Engineer: What surface of the target does this nanobody cover?

Analyst: It covers a patch of strands and loops on a DUF2691 domain-containing protein from Paenibacillus, where aromatic and aliphatic side chains lie among acidic and polar ones. The structures and binding effects are all model predictions, so experiments might disagree.

Engineer: The target sequence is: MRGISFEIPNEYGKWLPNILKPIDCKEYNWIIGAGEEYKLQDNDLVSLFPDDVDILKGKELLQFIDTTEPQYIIFADLKAFPLESNLLEIDSYEDFLISDCELILLIVDSVYTSLYCKDVETLNELYANASSLNVDSLTYITDDNNFSKKLKVR

The starting binder is: EVQLVESGGGVVQPGGSLRLSCAASGFTFGNSIMYWYRQAAGIERELIASINIFGSAIYVKSVKGRFTISRDNSENTMYLQMNSLRAEDTGLYYCAKTRLSRRGGLFFFSGGYFYWGQGTLVTVSS

Predicted structure:
């Protein structure tokens, strides 16, 4: 059991906080990969994260994503590391397994969402949460159905 | 090889209309979400609209109600109908597609960003 995969609608919405609701983001440091993430602010579509951000404490991450503004996300790449762990670049599932990284969230093409999580109990909570969001095509990612070569959007 | 070719740009007066086309090849057009971006001189490209495989669209607020994105999957072509044009709509208009692949109900993403066309110039001036 590697992760979950599902499709969010091509719409504005509170996507990142809703997808990550089961996760206590404050217990992690987060690597923010290069993405294409927006929010609606005062009639304008503006970047969700500051320019050149690459690492955020969980509290800082929540300040950017857990707001009232709807989001539109074409690419997102968020990786959670325990507070006392080494931050390492993750390219593959093998890299993920040998690293201290506990959670990877990828959104691509505005719709296609994947979450990888080492802790099976947490992964089942993420599955149940995604089901409550009325997403499409919700399924588990397993050793037998995972053909992705990279666990990053860029 | 993926190719995106924009056309239909030109010079138009404020309040006028233009229809842009994006001719696509080298991928299964009907399975791809498509995007329009524009770039005015001296600023970064900005998202304008997207359209999913079923024809449902999202627009940024500055163009909503004036622009209509559409697609014809039988002709592998996306369109942008631009009405009530304003001076601030002047710029180079690009169509785009992500590098996503799908197989067996799951997507495969090998990295990368968008495929872009070369753009078509729209000038709104009196």
């Amino acid at each position: 059991m590697r992760g979950i995969s599902f499709e969010i609608p091509n719409e504005y919405g509170k996507w990142l906080p809703n997808i990550l609701k089961p996760i206590d983001c404050k217990e992690y440091n987060w690597i923010i990969g290069a993405g294409e993430e927006y929010k609606l602010q005062d009639n304008d579509l503006v970047s969700l994260f500051p320019d050149d951000v690459d690492i955020l404490k969980g509290k800082e991450l929540l300040q950017f994503i857990d707001t009232t503004e709807p989001q539109y996300i074409i690419f997102a790449d968020l990786k959670a590391f325990p507070l006392e762990s080494n931050l390492l670049e993750i390219d593959s599932y093998e890299d993920f397994l040998i690293s201290d990284c506990e959670l990877i969230l990828l959104i691509v093409d505005s719709v296609y969402t994947s979450l990888y999580c080492k802790d099976v109990e947490t992964l089942n909570e993420l599955y149940a949460n995604a089901s409550s969001l009325n997403v499409d095509s919700l399924t588990y990612i397993t050793d037998d159905n995972n053909f992705s070569k990279k666990l990053k959007v860029r | 090889e993926v190719q995106l070719v924009e056309s239909g740009g030109g010079v138009v007066q404020p309040g006028g209309s233009l229809r842009l086309s994006c001719a696509a090849s080298g991928f299964t057009f009907g399975n791809s979400i498509m995007y329009w971006y524009r770039q005015a001189a001296g600023i970064e490209r900005e998202l304008i609209a997207s359209i999913n495989i079923f024809g449902s669209a999202i627009y940024v607020k500055s163009v909503k109600g004036r622009f209509t994105i559409s697609r014809d999957n039988s002709e592998n072509t996306m369109y942008l109908q631009m009405n009530s044009l304003r001076a601030e709509d002047t710029g180079l208009y690009y169509c785009a597609k992500t590098r996503l692949s799908r197989r067996g109900g799951l997507f495969f993403f090998s990295g990368g960003y968008f495929y872009w066309g070369q753009g078509t110039l729209v000038t709104v001036s009196s």

Numbering runs sequentially along each chain, with no antibody scheme. Each step modifies the best design so far, the template. Should I worry about the binder swaps Phe109Arg/Gly112Tyr?

Analyst: Probably; predicted binding looks worse, so the template stays. In CDR3, Phe109 rests against target Phe75, Val108 and Val153, whereas arginine finds no lasting partner. The new tyrosine reaches much more of the target than glycine, hydrogen-bonding to its Ser148 and Val153, but that may not repay the lost hydrophobic packing.

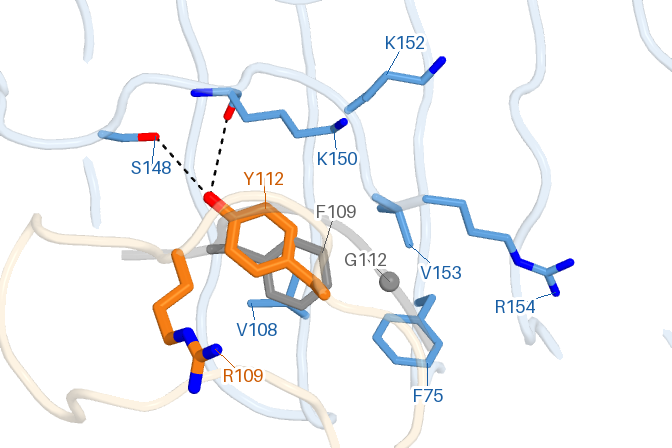
Phe109Arg/Gly112Tyr, with old side chains gray, new ones orange, and target residues including Phe75, Val108, Ser148 and Val153 blue. Only one of the repeated predictions is pictured each time, with dashes for its possible hydrogen bonds; the text follows the consensus of the predictions, so the two can differ.

Engineer: Is Tyr35Lys/Phe109Tyr bad news for binding?

Analyst: Yes, predicted binding suffers badly. Binder Tyr35, in CDR1, lies against target Ile74 and hydrogen-bonds to target Asp109 and Ser110. Lysine removes that ring and hydroxyl, while the other swap adds a hydroxyl at a hydrophobic contact. The variant cannot be placed reliably, and either swap could be responsible.

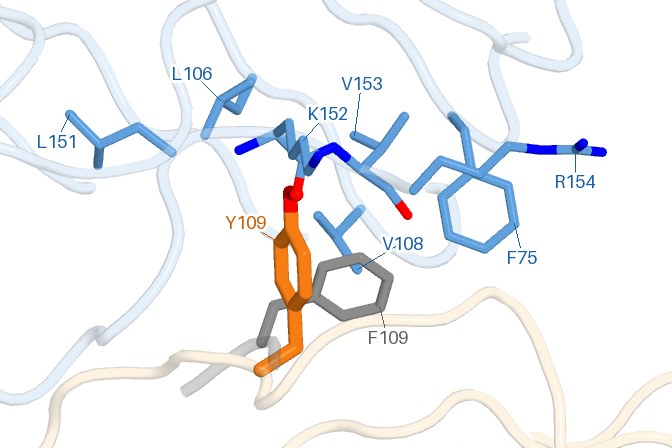
Phe109Tyr beside target Phe75, Val108 and Val153.

Engineer: Does Tyr35Gly bind better or worse than the template?

Analyst: Far worse, in the prediction. Glycine offers nothing to cover target Ile74 or reach Asp109 and Ser110, and no trustworthy binding arrangement emerges. This lone swap suggests that the interface depends on the tyrosine side chain.

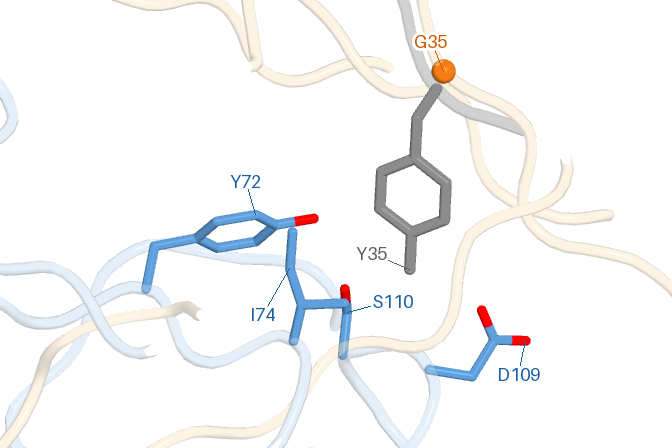
Tyr35Gly laid onto the template's pose, with target Ile74, Asp109 and Ser110.

Engineer: Would Tyr35Leu/Tyr59Asp compromise the binder's hold?

Analyst: Yes, the modelled hold weakens sharply, and the pose is uncertain. Leucine is hydrophobic but cannot replace Tyr35's hydrogen bonds. Binder Tyr59, in CDR2, bonds to target Tyr12 through its backbone, which aspartate could in principle also do, so position 35 is the likelier cause.

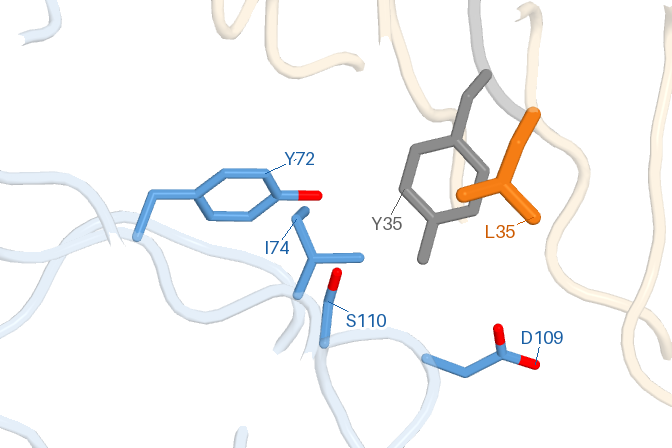
Tyr35Leu near target Tyr72, Ile74, Asp109 and Ser110.

Engineer: How would affinity compare with Phe107Thr/Phe109Leu?

Analyst: Predicted affinity is roughly unchanged, and the template stays. In CDR3, Thr107 keeps contact with target Tyr112 but loses Val108, while Leu109 keeps target Val108 and Val153 but loses Phe75. Neither ring appears essential when smaller side chains preserve some of the packing.

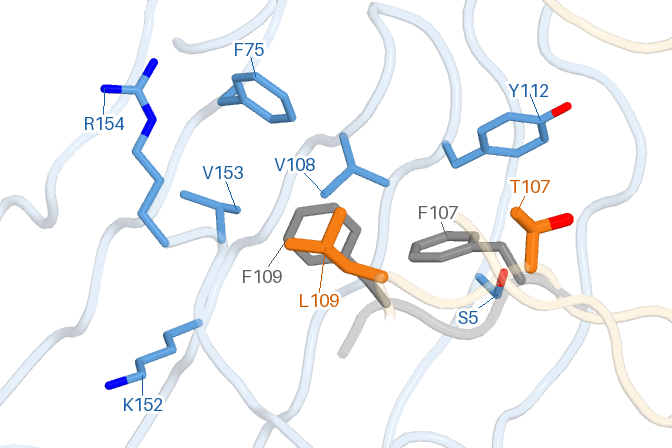
Phe107Thr/Phe109Leu with target Phe75, Val108, Tyr112 and Val153.

Engineer: Is Ile58Leu/Phe114Tyr an upgrade or a downgrade?

Analyst: A predicted upgrade, and it becomes the template. Leu58, in CDR2, meets target Glu11, Tyr12 and Tyr72, as isoleucine does. Tyr114, in CDR3, stays against target Phe75, gives up Ile74 and gains a hydrogen bond to target Glu36. A hydroxyl suits that carboxylate and could explain the gain, though neither swap is tested alone.

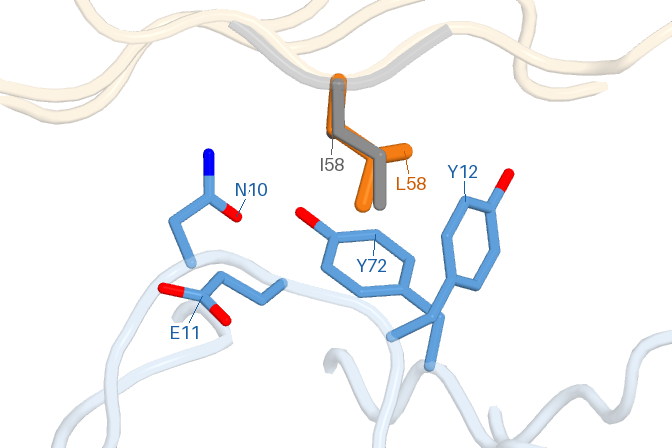
Ile58Leu beside target Asn10, Glu11, Tyr12 and Tyr72.

Engineer: Should I worry about Tyr35Met/Phe107Tyr?

Analyst: Yes, binding is predicted to worsen greatly, with no dependable pose. Methionine cannot reproduce Tyr35's bonds to target Asp109 and Ser110, which in this template include one to the Asp109 backbone. Binder Phe107 leans on target Tyr112, and the effect of giving it a hydroxyl cannot be separated out.

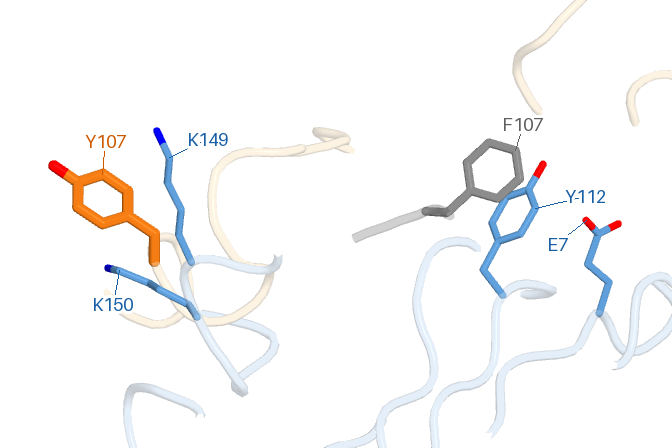
Phe107Tyr laid onto the template's pose, with target Glu7 and Tyr112.

Engineer: Is Tyr35Lys/Ser56Arg bad news?

Analyst: Yes, computed binding falls steeply, and the binder's placement is unresolved. Lysine might seem a natural partner for target Asp109, but a flexible charged chain apparently cannot stand in for a rigid ring and hydroxyl. Binder Ser56, in CDR2, only grazes target Asn10, although a bulky arginine there could also contribute.

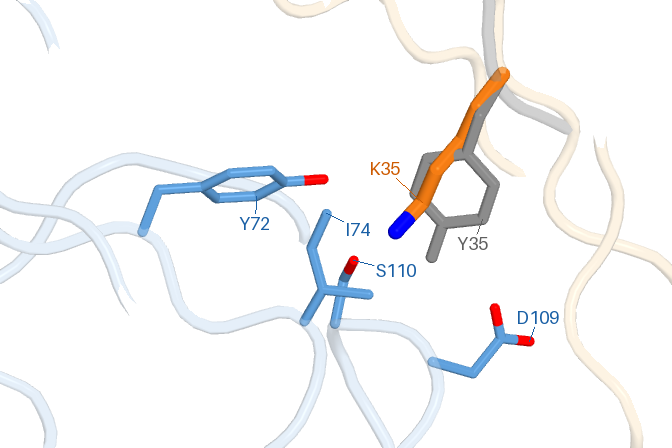
Tyr35Lys laid onto the template's pose, with target Ile74, Asp109 and Ser110.

Engineer: If I order Asn31Asp/Tyr113Gly, should I expect better or worse binding?

Analyst: Better; predicted binding improves, and both swaps enter the template. In CDR1, Asn31 has no stable contact, and aspartate just brushes target Tyr112. In CDR3, Tyr113 lies against target Phe75, Val153 and Arg154 and bonds to the target's Ala34 backbone, whereas glycine merely skims Phe75. The contacts do not explain this gain.

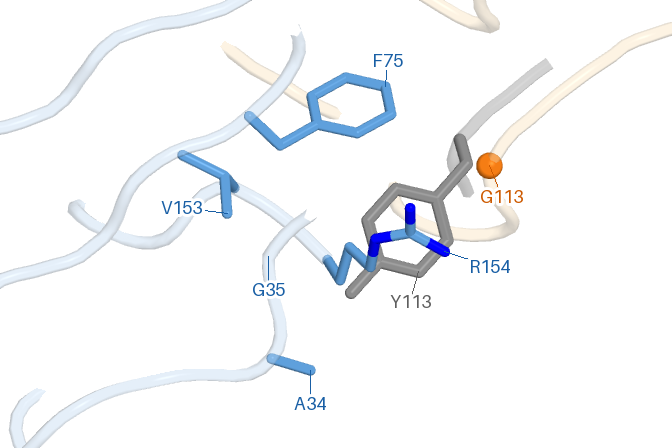
Tyr113Gly with target Ala34, Phe75, Val153 and Arg154.

Engineer: Would Ala57Ser loosen the hold?

Analyst: Unlikely; the modelled hold is about the same, and the swap is not kept. Neither residue at this CDR2 position engages the target consistently, so the added hydroxyl seems to have little to do.

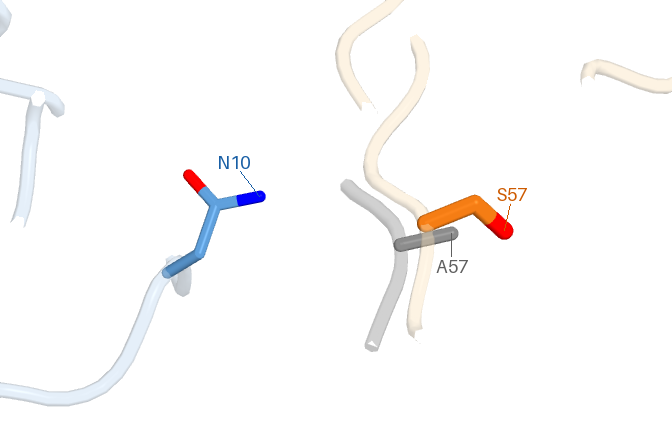
Ala57Ser shown with target Asn10.

Engineer: Suppose the only changes are Tyr35Asp/Arg103Gln. How does affinity compare?

Analyst: Expected affinity is far lower, and no convincing complex emerges. Aspartate would put a short, negative side chain near target Asp109 in place of the tyrosine that bonds to it. Binder Arg103, in CDR3, rests on target Phe147, so replacing it may cost something too.

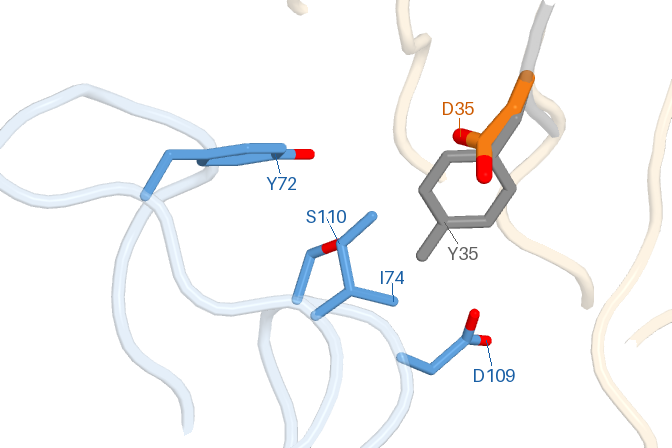
Tyr35Asp laid onto the template's pose, with target Ile74, Asp109 and Ser110.

Engineer: Upgrade or downgrade for Leu58Glu/Phe107Tyr?

Analyst: A large predicted downgrade, without a reliable pose. Binder Leu58 sits against target Glu11, Tyr12 and Tyr72, so glutamate would trade hydrophobic packing for a charge beside another acid. That is a plausible cause, but Phe107Tyr, next to target Tyr112, is never tested alone and may share the blame.

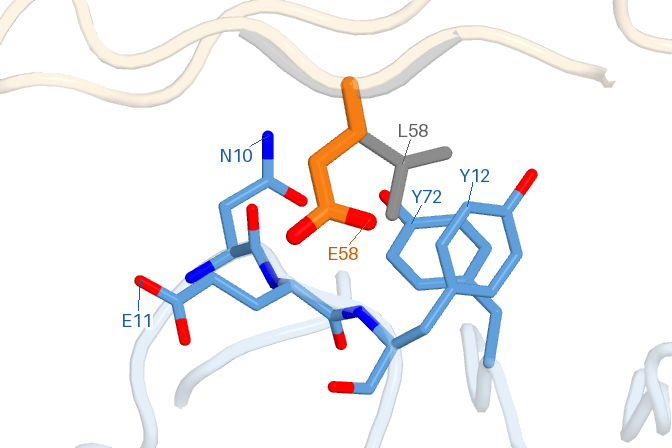
Leu58Glu laid onto the template's pose, with target Glu11, Tyr12 and Tyr72.

Engineer: Should Thr98Leu concern me?

Analyst: Yes, binding is predicted to be far worse. Thr98, in CDR3, touches target Phe75 and Asp109 and hydrogen-bonds to the latter. Leucine keeps both neighbours and adds target Val108, but loses the bond. Extra packing seemingly cannot compensate for depriving a carboxylate of a polar partner.

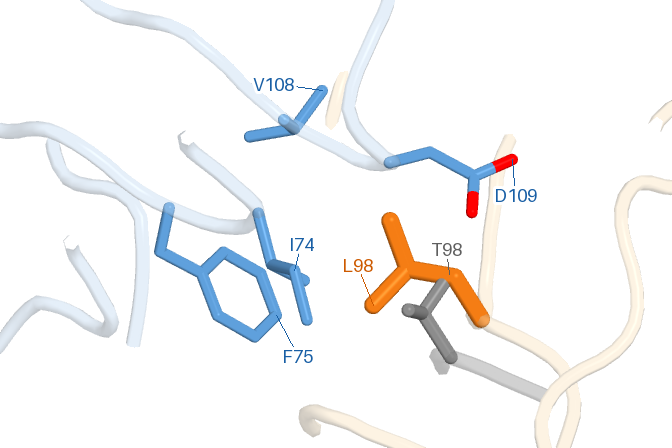
Thr98Leu among target Ile74, Phe75, Val108 and Asp109.

Engineer: Is Leu100Val bad news for binding?

Analyst: No, the prediction is neutral, and the template keeps leucine. Valine at this CDR3 position retains target Asp109 and Tyr112 and adds Val108. Contacts also appear elsewhere, including a salt bridge from binder Arg102 to target Glu7, yet they bring no clear benefit.

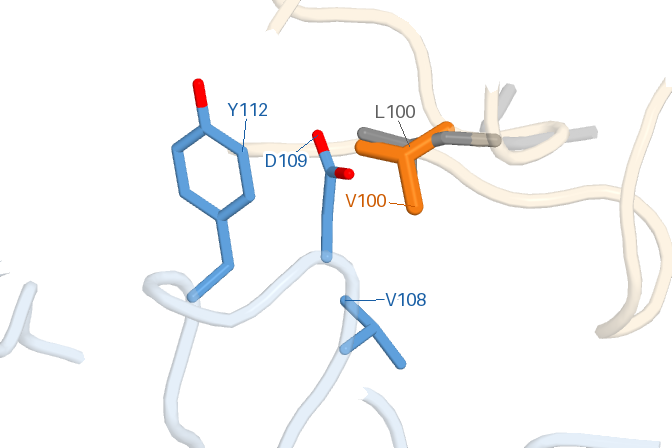
Leu100Val beside target Val108, Asp109 and Tyr112.

Engineer: Does Asn52Thr bind better or worse than the template?

Analyst: Better, as computed, and it becomes the template. Both residues at this CDR2 position lie against target Asn10, while binder Arg103 loses its contact with target Phe147. The branched threonine may steady the loop, but the contacts themselves do not account for the improvement.

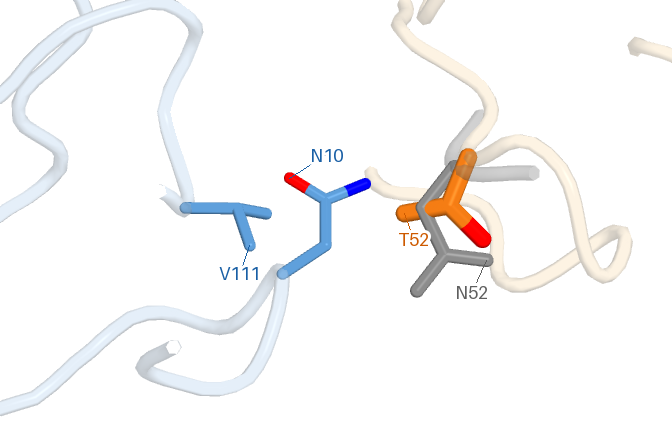
Asn52Thr near target Asn10 and Val111.

Engineer: Would Ile33Tyr/Ala57Ser compromise the hold?

Analyst: Yes, the predicted hold is far weaker, so the template stays. In CDR1, Tyr33 keeps isoleucine's contacts with target Asp109, Val111 and Tyr112 and also reaches Asn10. However, binder Ser50 and Ser56 lose their hydrogen bonds to Asn10, and binder Tyr35 loses its bond to the Asp109 backbone. A new backbone bond between binder Gly113 and target Val153 does not compensate. Ala57Ser removes only a faint touch on Asn10 and is neutral alone in an earlier template, so crowding by the tyrosine is the likelier cause.

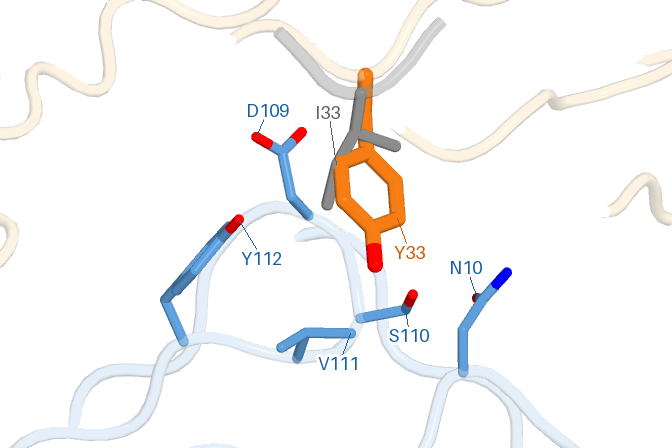
Ile33Tyr with target Asn10, Asp109, Val111 and Tyr112.

Engineer: Which design ranks best overall?

Analyst: The one carrying Asn31Asp/Asn52Thr/Ile58Leu/Tyr113Gly/Phe114Tyr, which is predicted to bind far better than the start. Its sequence is: EVQLVESGGGVVQPGGSLRLSCAASGFTFGDSIMYWYRQAAGIERELIASITIFGSALYVKSVKGRFTISRDNSENTMYLQMNSLRAEDTGLYYCAKTRLSRRGGLFFFSGGGYYWGQGTLVTVSS

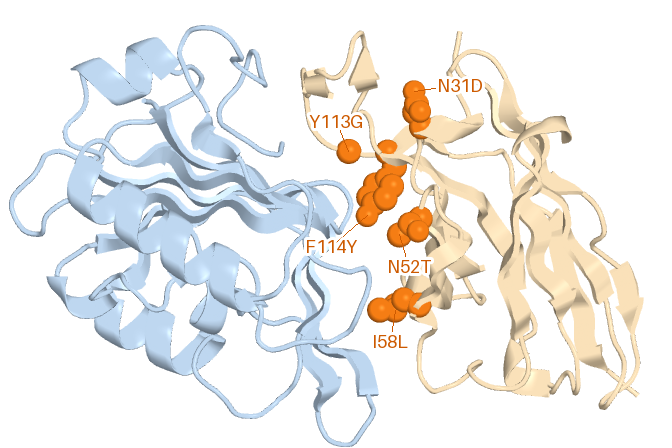
The whole final complex, with the target pale blue, the binder pale orange, and side chains that differ from the start as orange spheres.

Engineer: What does this target want from a binder?

Analyst: The predictions favor hydroxyl groups for its acidic residues, surrounded by hydrophobic packing. Binder Tyr35 and Thr98 are the clearest anchors, both bonding to target Asp109. The best design also pairs binder Tyr37 and Tyr114 with target Glu36, and sets binder Ile33, Leu47 and Leu58 against the target's aliphatic and aromatic side chains. On the binder, threonine is favored over asparagine at 52, and Asp31 and Gly113 are favored as a pair. Smaller side chains appear acceptable at 100, 107 and 109 if they still pack.

The predictions argue against replacing Tyr35 or putting leucine at 98. Less certainly, because those swaps come in pairs, they disfavor a bulky ring at 33, an acid at 58 and arginine at 109. They favor preserving the hydrogen bonds around target Asp109 and Asn10 over simply adding contacts.